The binder, a nanobody, covers a patch of strands, loops and a little helix on proteinase inhibitor I78 from Pseudogymnoascus. This surface mixes nonpolar side chains with charged groups and exposed backbone.

Target sequence: MPLVAPQISGDVVPQTQDWTNRLMGKTIGDENSVTTFAMSDLPENTRIIPEGQPAALDFQENRLNVHLGKDGTVRQVTQG

Starting nanobody: QVQLQESGGGLVQAGGSLRLSCAASGYTGPPYITAWYRQAPGKEREFVAAIQLNGSIDYADSVKGRFTISRDNAKNTVYLQMNSLKPEDTAVYYCAAWLLRDSRLRDYWGQGTQVTVSS

A model of the two together, with the target as the first chain:
């Protein structure tokens, strides 16, 4: 019986989905509320990308990218 | 009130260097993001460089290796060191800052400083 082939971290739940669930549709602010996510609760290696700024194409494995719309709400969360 | 003032622009020969400064006043604490943009006549404004409070730095591909963004928190000033300047770098350079105001992250902009690179 063949053993399970070597795996490349296939059992790790993507952390991006958890952050998306917590951030999407909220604004970034100074405290948490139904509509606001506190800036201080973001990971230290977080890049906030206002609308109209291109994100650098470099990749950083543990960096959270938080993309804002023109109204300041979180519209996309990515990792890299 | 929040005010950003760019300085350091001017006329320089190709291959030369300039350092732009963005001095900020009218708010407490450093901005979460400070960025440089530029706009040449007849073109859309384009991103140049940004520095975030945590030290994260981003550059447009067209300036990587030639421009360096930095911050001096004691002077509440952000700099753009521009080396190996090319005529294509000719533009009005704008400083912008994102900071918490009225419980949300908001952007503020300076009036711009002209950089002209002659060949």
């Amino acid at each position: 019986m063949p053993l399970v082939a070597p795996q490349i971290s296939g059992d790790v739940v993507p952390q991006t989905q958890d952050w998306t669930n917590r951030l999407m549709g909220k604004t970034i602010g100074d405290e948490n509320s139904v509509t606001t996510f506190a800036m201080s609760d973001l990971p230290e290696n977080t890049r906030i990308i206002p609308e109209g700024q291109p994100a650098a194409l470099d990749f950083q494995e543990n960096r959270l990218n938080v993309h804002l719309g023109k109204d300041g709400t979180v519209r996309q969360v990515t990792q890299g | 009130q929040v005010q950003l003032q760019e300085s350091g622009g001017g006329l320089v020969q190709a291959g030369g260097s300039l350092r732009l400064s963005c001095a900020a006043s009218g708010y407490t604490g450093p901005p979460y993001i400070t960025a440089w943009y530029r706009q040449a006549p007849g073109k859309e404004r384009e991103f140049v460089a940004a520095i975030q409070l945590n030290g994260s730095i981003d550059y447009a591909d067209s300036v990587k290796g030639r421009f360096t963004i930095s911050r001096d928190n004691a002077k509440n000033t952000v700099y753009l060191q521009m080396n190996s300047l090319k005529p294509e770098d000719t533009a009005v350079y704008y400083c912008a800052a994102w900071l918490l105001r009225d419980s949300r992250l908001r952007d503020y902009w300076g009036q711009g400083t002209q950089v002209t690179v002659s060949s």

Numbering is sequential along each chain and follows no antibody scheme. At the start, the binder's CDR1 loop rests on target Met39, Ile48 and Pro50, CDR2 meets Thr46 through Ile48, and CDR3 reaches from Pro50 to the Ile28–Asp30 stretch. The framework contacts target Gln53 and Pro54. All structures and mutation effects here are computed predictions, not measurements. Each mutant is built on and compared with the best design so far, called the baseline.

## Mutant 1

With isoleucine 33 to proline, the predicted association with the target seems to deteriorate. Binder Ile33 lies against target Ile48 and Pro50, whereas the mutant cannot be placed reliably. Proline restricts the backbone and lacks an amide hydrogen, so it may distort CDR1.

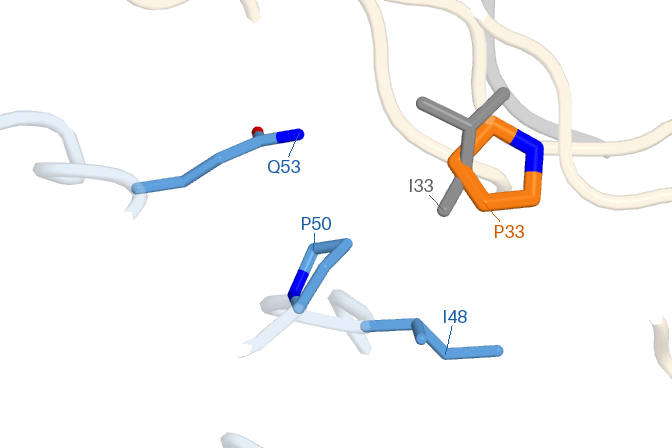
Isoleucine 33 to proline, with the old side chain gray, the new one orange, and target Ile48, Pro50 and Gln53 blue. Dashes in these pictures mark polar contacts in a single prediction; the discussion ignores those that don't recur across predictions.

## Mutant 2

With serine 56 to glutamine and tryptophan 98 to valine, the nanobody likely ranks far below the baseline in predicted binding. Binder Ser56 only grazes target Arg47, while Trp98 covers target Pro50. No dependable pose emerges for the mutant. Losing the aromatic ring is a plausible cause, but the two mutations are not separated here.

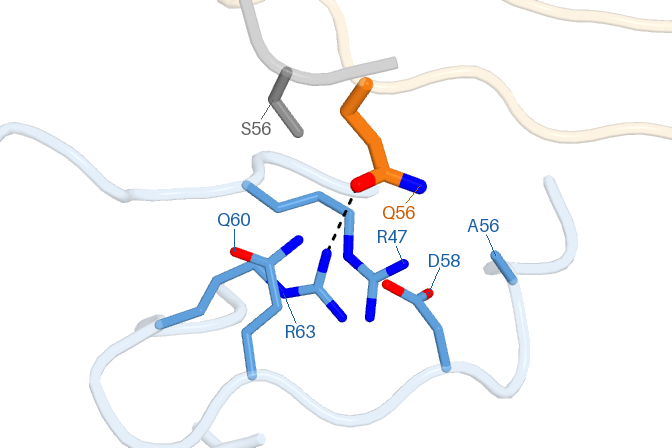
Serine 56 to glutamine, near target Arg47, Asp58 and Arg63.

## Mutant 3

Leucine 100 to methionine likely favors complex formation, as modelled. This CDR3 residue keeps its contacts with target Gly29 and Asp30 and adds Met39. Methionine's longer, unbranched chain probably reaches nonpolar surface that leucine misses. This mutant becomes the baseline.

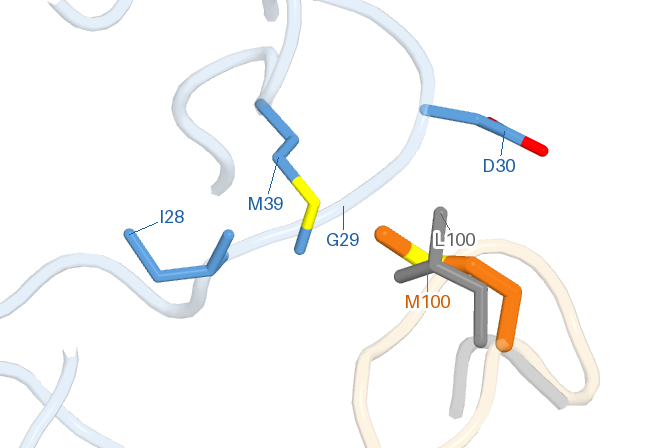
Leucine 100 to methionine, beside target Gly29, Asp30 and Met39.

## Mutant 4

Taken on its own, aspartate 107 to serine appears neutral for predicted binding. Neither side chain makes lasting contact with the target. A backbone hydrogen bond forms between binder Ser103 and target Asp30 without evident benefit, and the baseline stays.

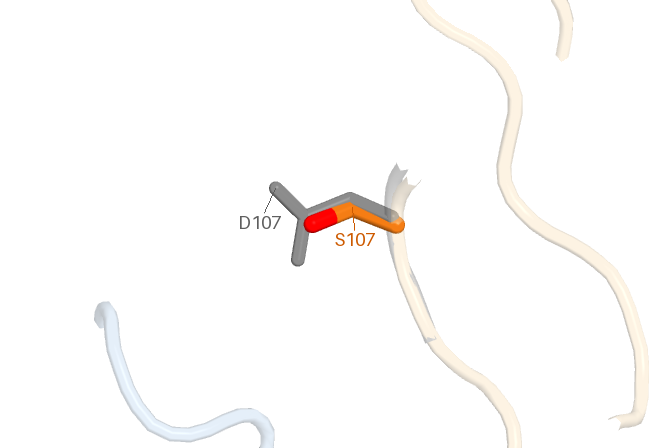
Aspartate 107 to serine, with no target residue close enough to draw.

## Mutant 5

With methionine 100 to phenylalanine and arginine 104 to histidine, the modelled association seems to weaken. Binder Phe100 touches the same residues as methionine, and His104 turns a glancing contact into a hydrogen bond with target Thr27. Other hydrogen bonds appear too, but binder Leu105 loses target Ile48. The rigid ring may unsettle CDR3, although either mutation could be responsible.

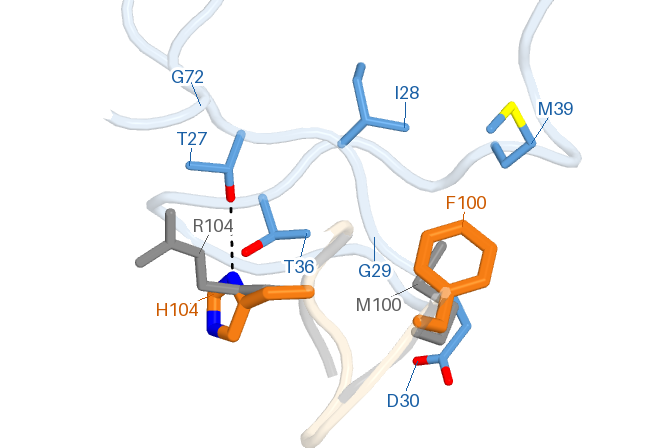
Methionine 100 to phenylalanine and arginine 104 to histidine, near target Thr27, Asp30 and Met39.

## Mutant 6

With tryptophan 98 to isoleucine, the nanobody is predicted to rank far below the baseline as a binder. The CDR3 ring that rests on target Pro50 is gone, and no convincing arrangement is found. Flat aromatic faces stack well against proline, which a smaller, branched chain probably cannot imitate.

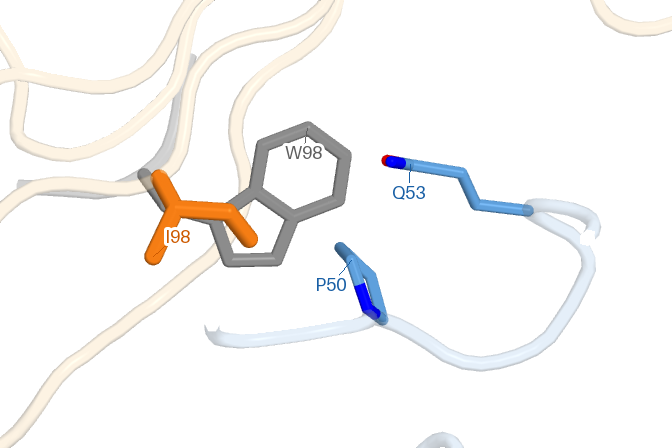
Tryptophan 98 to isoleucine, beside target Pro50 and Gln53.

## Mutant 7

Tryptophan 98 to phenylalanine is expected to disfavor complex formation. The smaller ring still meets target Pro50, but binder Tyr37 loses its hydrogen bond to target Gln53. The setback is milder than with isoleucine, suggesting that both aromatic character and ring size matter.

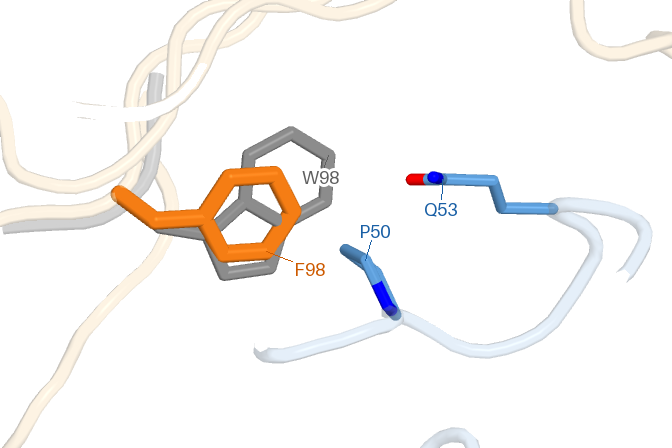
Tryptophan 98 to phenylalanine, beside target Pro50 and Gln53.

## Mutant 8

Taken together, isoleucine 33 to tryptophan and leucine 105 to glycine appear to disfavor predicted binding strongly. In the baseline, binder Ile33 contacts target Ile48 and Pro50, and Leu105 nestles against target Ile28, Met39 and Ile48. The mutant has no trustworthy placement. Crowding at one position, lost nonpolar surface at the other, or both could explain this.

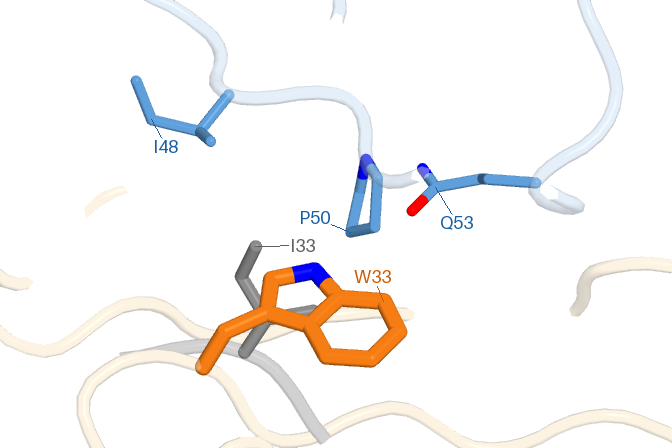
Isoleucine 33 to tryptophan, near target Ile48, Pro50 and Gln53.

## Mutant 9

With alanine 50 to aspartate, the computed association seems to hold. In CDR2, Ala50 merely brushes target Gln53, whereas Asp50 forms a salt bridge with target Arg47, which also gains contacts from binder Ser56 and Asp58. The cost of stripping water from charged groups may cancel the gain. The mutation is not kept.

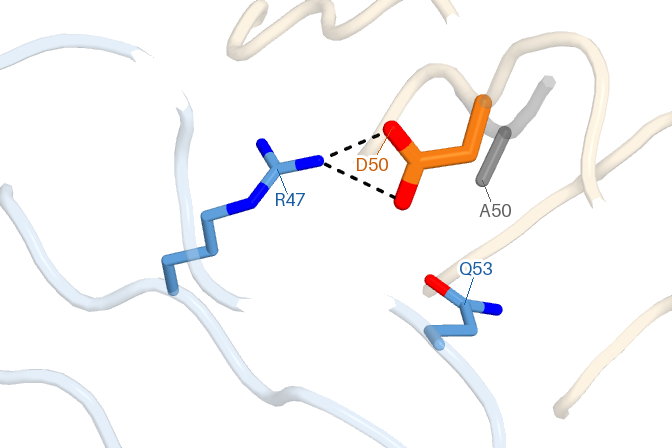
Alanine 50 to aspartate, near target Arg47 and Gln53.

## Mutant 10

With serine 103 to glycine, the nanobody likely ranks above the baseline in predicted binding. Binder Ser103 skims the surface, while Gly103 makes a backbone-to-backbone hydrogen bond with target Asp30. Serine forms that bond in some earlier mutants without improving them, so glycine may help by letting CDR3 adopt this shape with less strain. Gly103 is carried forward.

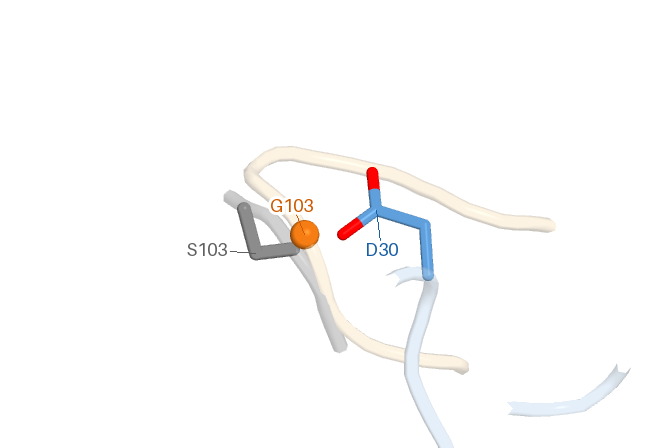
Serine 103 to glycine, beside target Asp30.

## Mutant 11

Changing tyrosine 32 to histidine and asparagine 54 to aspartate likely leaves modelled complex formation unaffected. Either ring at binder position 32 lies against target Met39. Binder Asp54 gives up asparagine's hydrogen bond to the target Thr46 backbone, and binder Gln52 slips off target Arg47, so these contacts seem dispensable here. Neither mutation is kept.

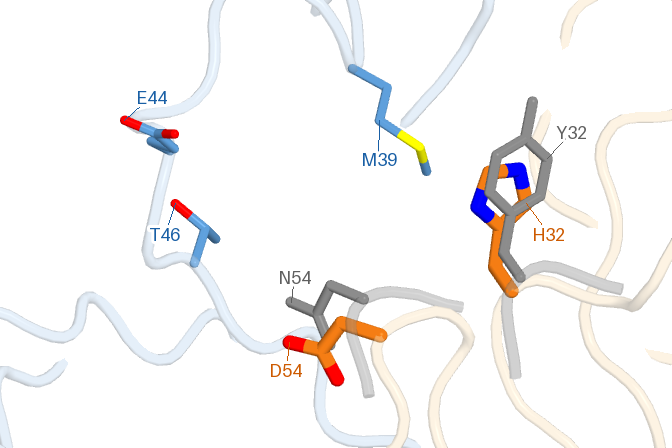
Tyrosine 32 to histidine and asparagine 54 to aspartate, near target Met39, Glu44 and Thr46.

## Mutant 12

As a pair, tyrosine 32 to histidine and aspartate 107 to serine appear neutral for computed binding. Histidine again preserves the contact with target Met39, and binder position 107 remains unengaged. The baseline is unchanged.

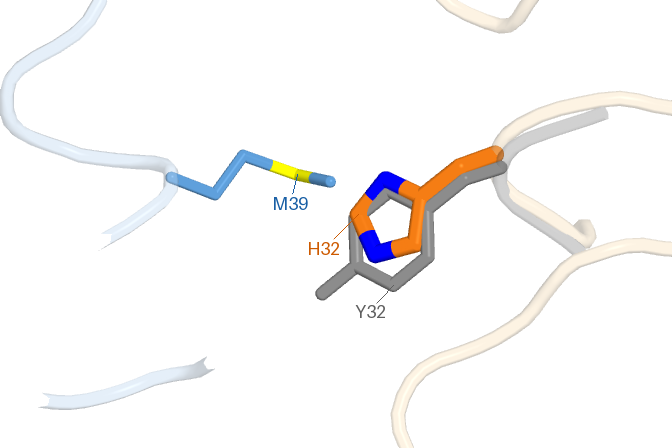
Tyrosine 32 to histidine, beside target Met39.

## Mutant 13

With isoleucine 33 to valine and arginine 104 to leucine, the predicted association seems to improve. Binder Val33 retains target Ile48 and Pro50, and Leu104, like arginine, only skirts target Thr27 through Gly29. Binder Asp58 settles against target Arg47, while Leu105 loses target Ile48. These contacts do not clearly explain the gain or assign it to either mutation. Both join the baseline.

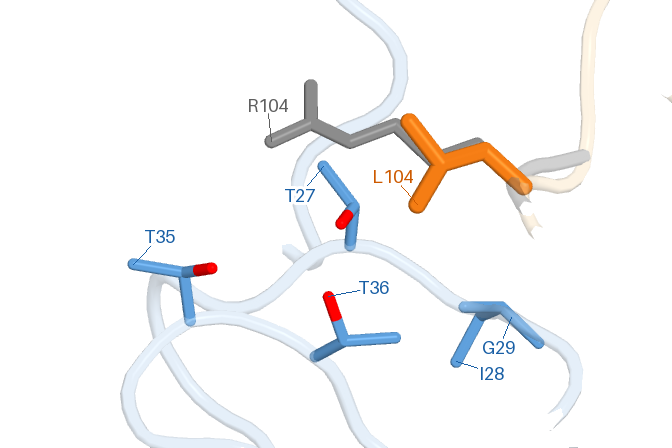
Arginine 104 to leucine, near target Thr27, Ile28, Gly29 and Thr36.

## Mutant 14

With asparagine 54 to phenylalanine and leucine 105 to aspartate, expected binding falls far below the baseline. Binder Asn54 by now makes only faint contact, but Leu105 bonds to the backbone of target Ile28 and leans on Ile28 and Met39. The mutant's position is uncertain. Putting a charge against that nonpolar patch is probably costly, though the bulky Phe54 may contribute.

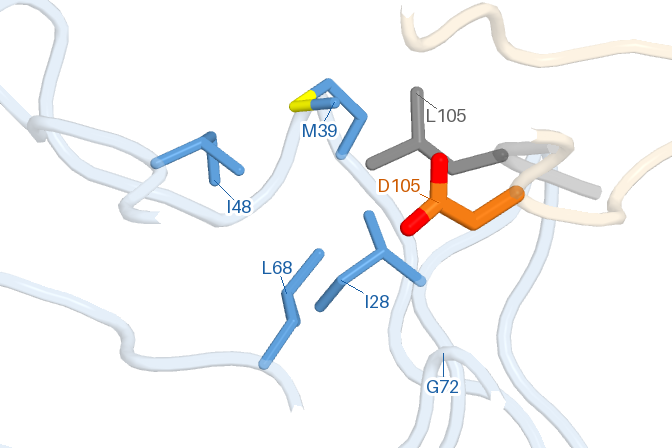
Leucine 105 to aspartate, laid onto the earlier design's pose near target Ile28, Met39 and Ile48.

## Mutant 15

Changing glutamine 52 to isoleucine and tryptophan 98 to phenylalanine is predicted to disfavor complex formation sharply. Binder Gln52 lies along target Arg47 and hydrogen-bonds to the Ile48 backbone. Nonpolar Ile52 touches target Thr46 and Ile48 without that bond, while Phe98 meets target Pro50 and Gln53. The nanobody shifts, losing contacts with target Glu51, Asp30 and Met39. Phe98 alone costs less on an earlier baseline, suggesting that Ile52 adds to the damage.

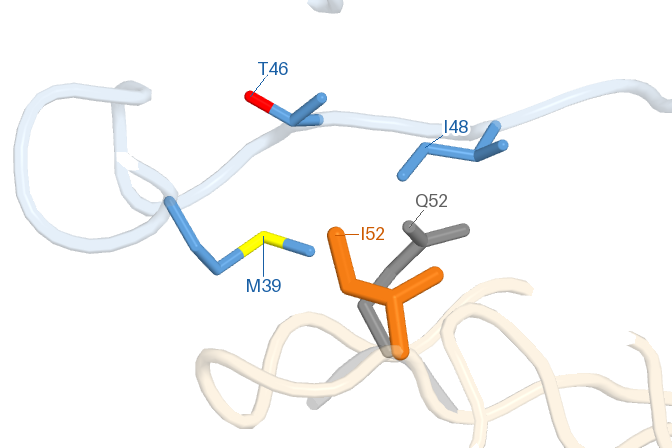
Glutamine 52 to isoleucine, with the old binder laid onto the new pose near target Met39, Thr46 and Ile48.

## Mutant 16

Together, leucine 53 to arginine and asparagine 54 to threonine appear to favor predicted binding. In CDR2, position 53 has no persistent target contact before or after. Binder Thr54 grazes only target Glu44, where asparagine also brushes Asn45 and Thr46. The contacts do not explain the improvement, and both mutations are kept.

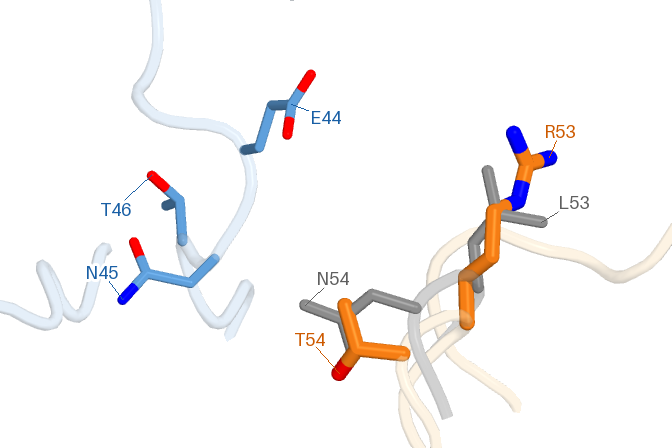
Leucine 53 to arginine and asparagine 54 to threonine, near target Glu44, Asn45 and Thr46.

## The resulting design

The best design overall is: QVQLQESGGGLVQAGGSLRLSCAASGYTGPPYVTAWYRQAPGKEREFVAAIQRTGSIDYADSVKGRFTISRDNAKNTVYLQMNSLKPEDTAVYYCAAWLMRDGLLRDYWGQGTQVTVSS

It carries Val33, Arg53, Thr54, Met100, Gly103 and Leu104. Its predicted binding ranks far above that of the starting nanobody, although confidence in the modelled interface is moderate.

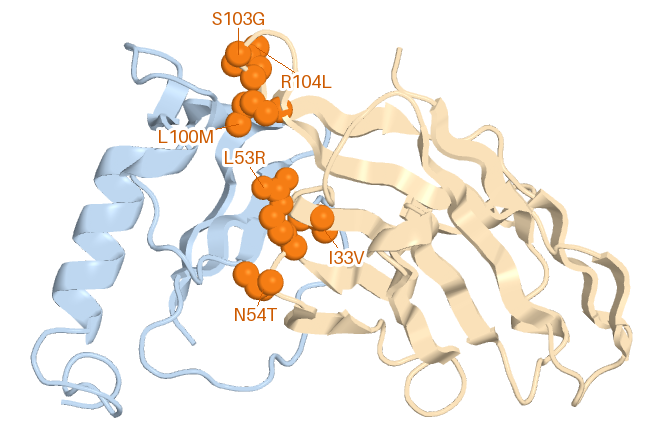
The whole final complex, with the target pale blue, the binder pale orange, and side chains that differ from the start as orange spheres.

Against this target, the predictions favor a nonpolar core: a large aromatic ring at binder position 98 over target Pro50, a compact branched residue at 33 against Ile48 and Pro50, flexible methionine at 100 reaching Met39, and probably leucine at 105 against Ile28 and Met39. Either tyrosine or histidine serves at 32.

Around that core, they favor hydrogen bonds to the target backbone, from binder Gly103 to Asp30, Leu105 to Ile28, and Gln52 to Ile48. The final model also pairs binder Asp58 with target Arg47 and binder Arg45 with target Glu51, though no mutant tests these salt bridges.

The predictions argue against shrinking binder Trp98 or placing proline at 33. Less directly, through paired mutations, they discourage bulk at 33, a nonpolar residue at 52, and glycine or aspartate at 105. An extra hydrogen bond or salt bridge does not by itself ensure better predicted binding.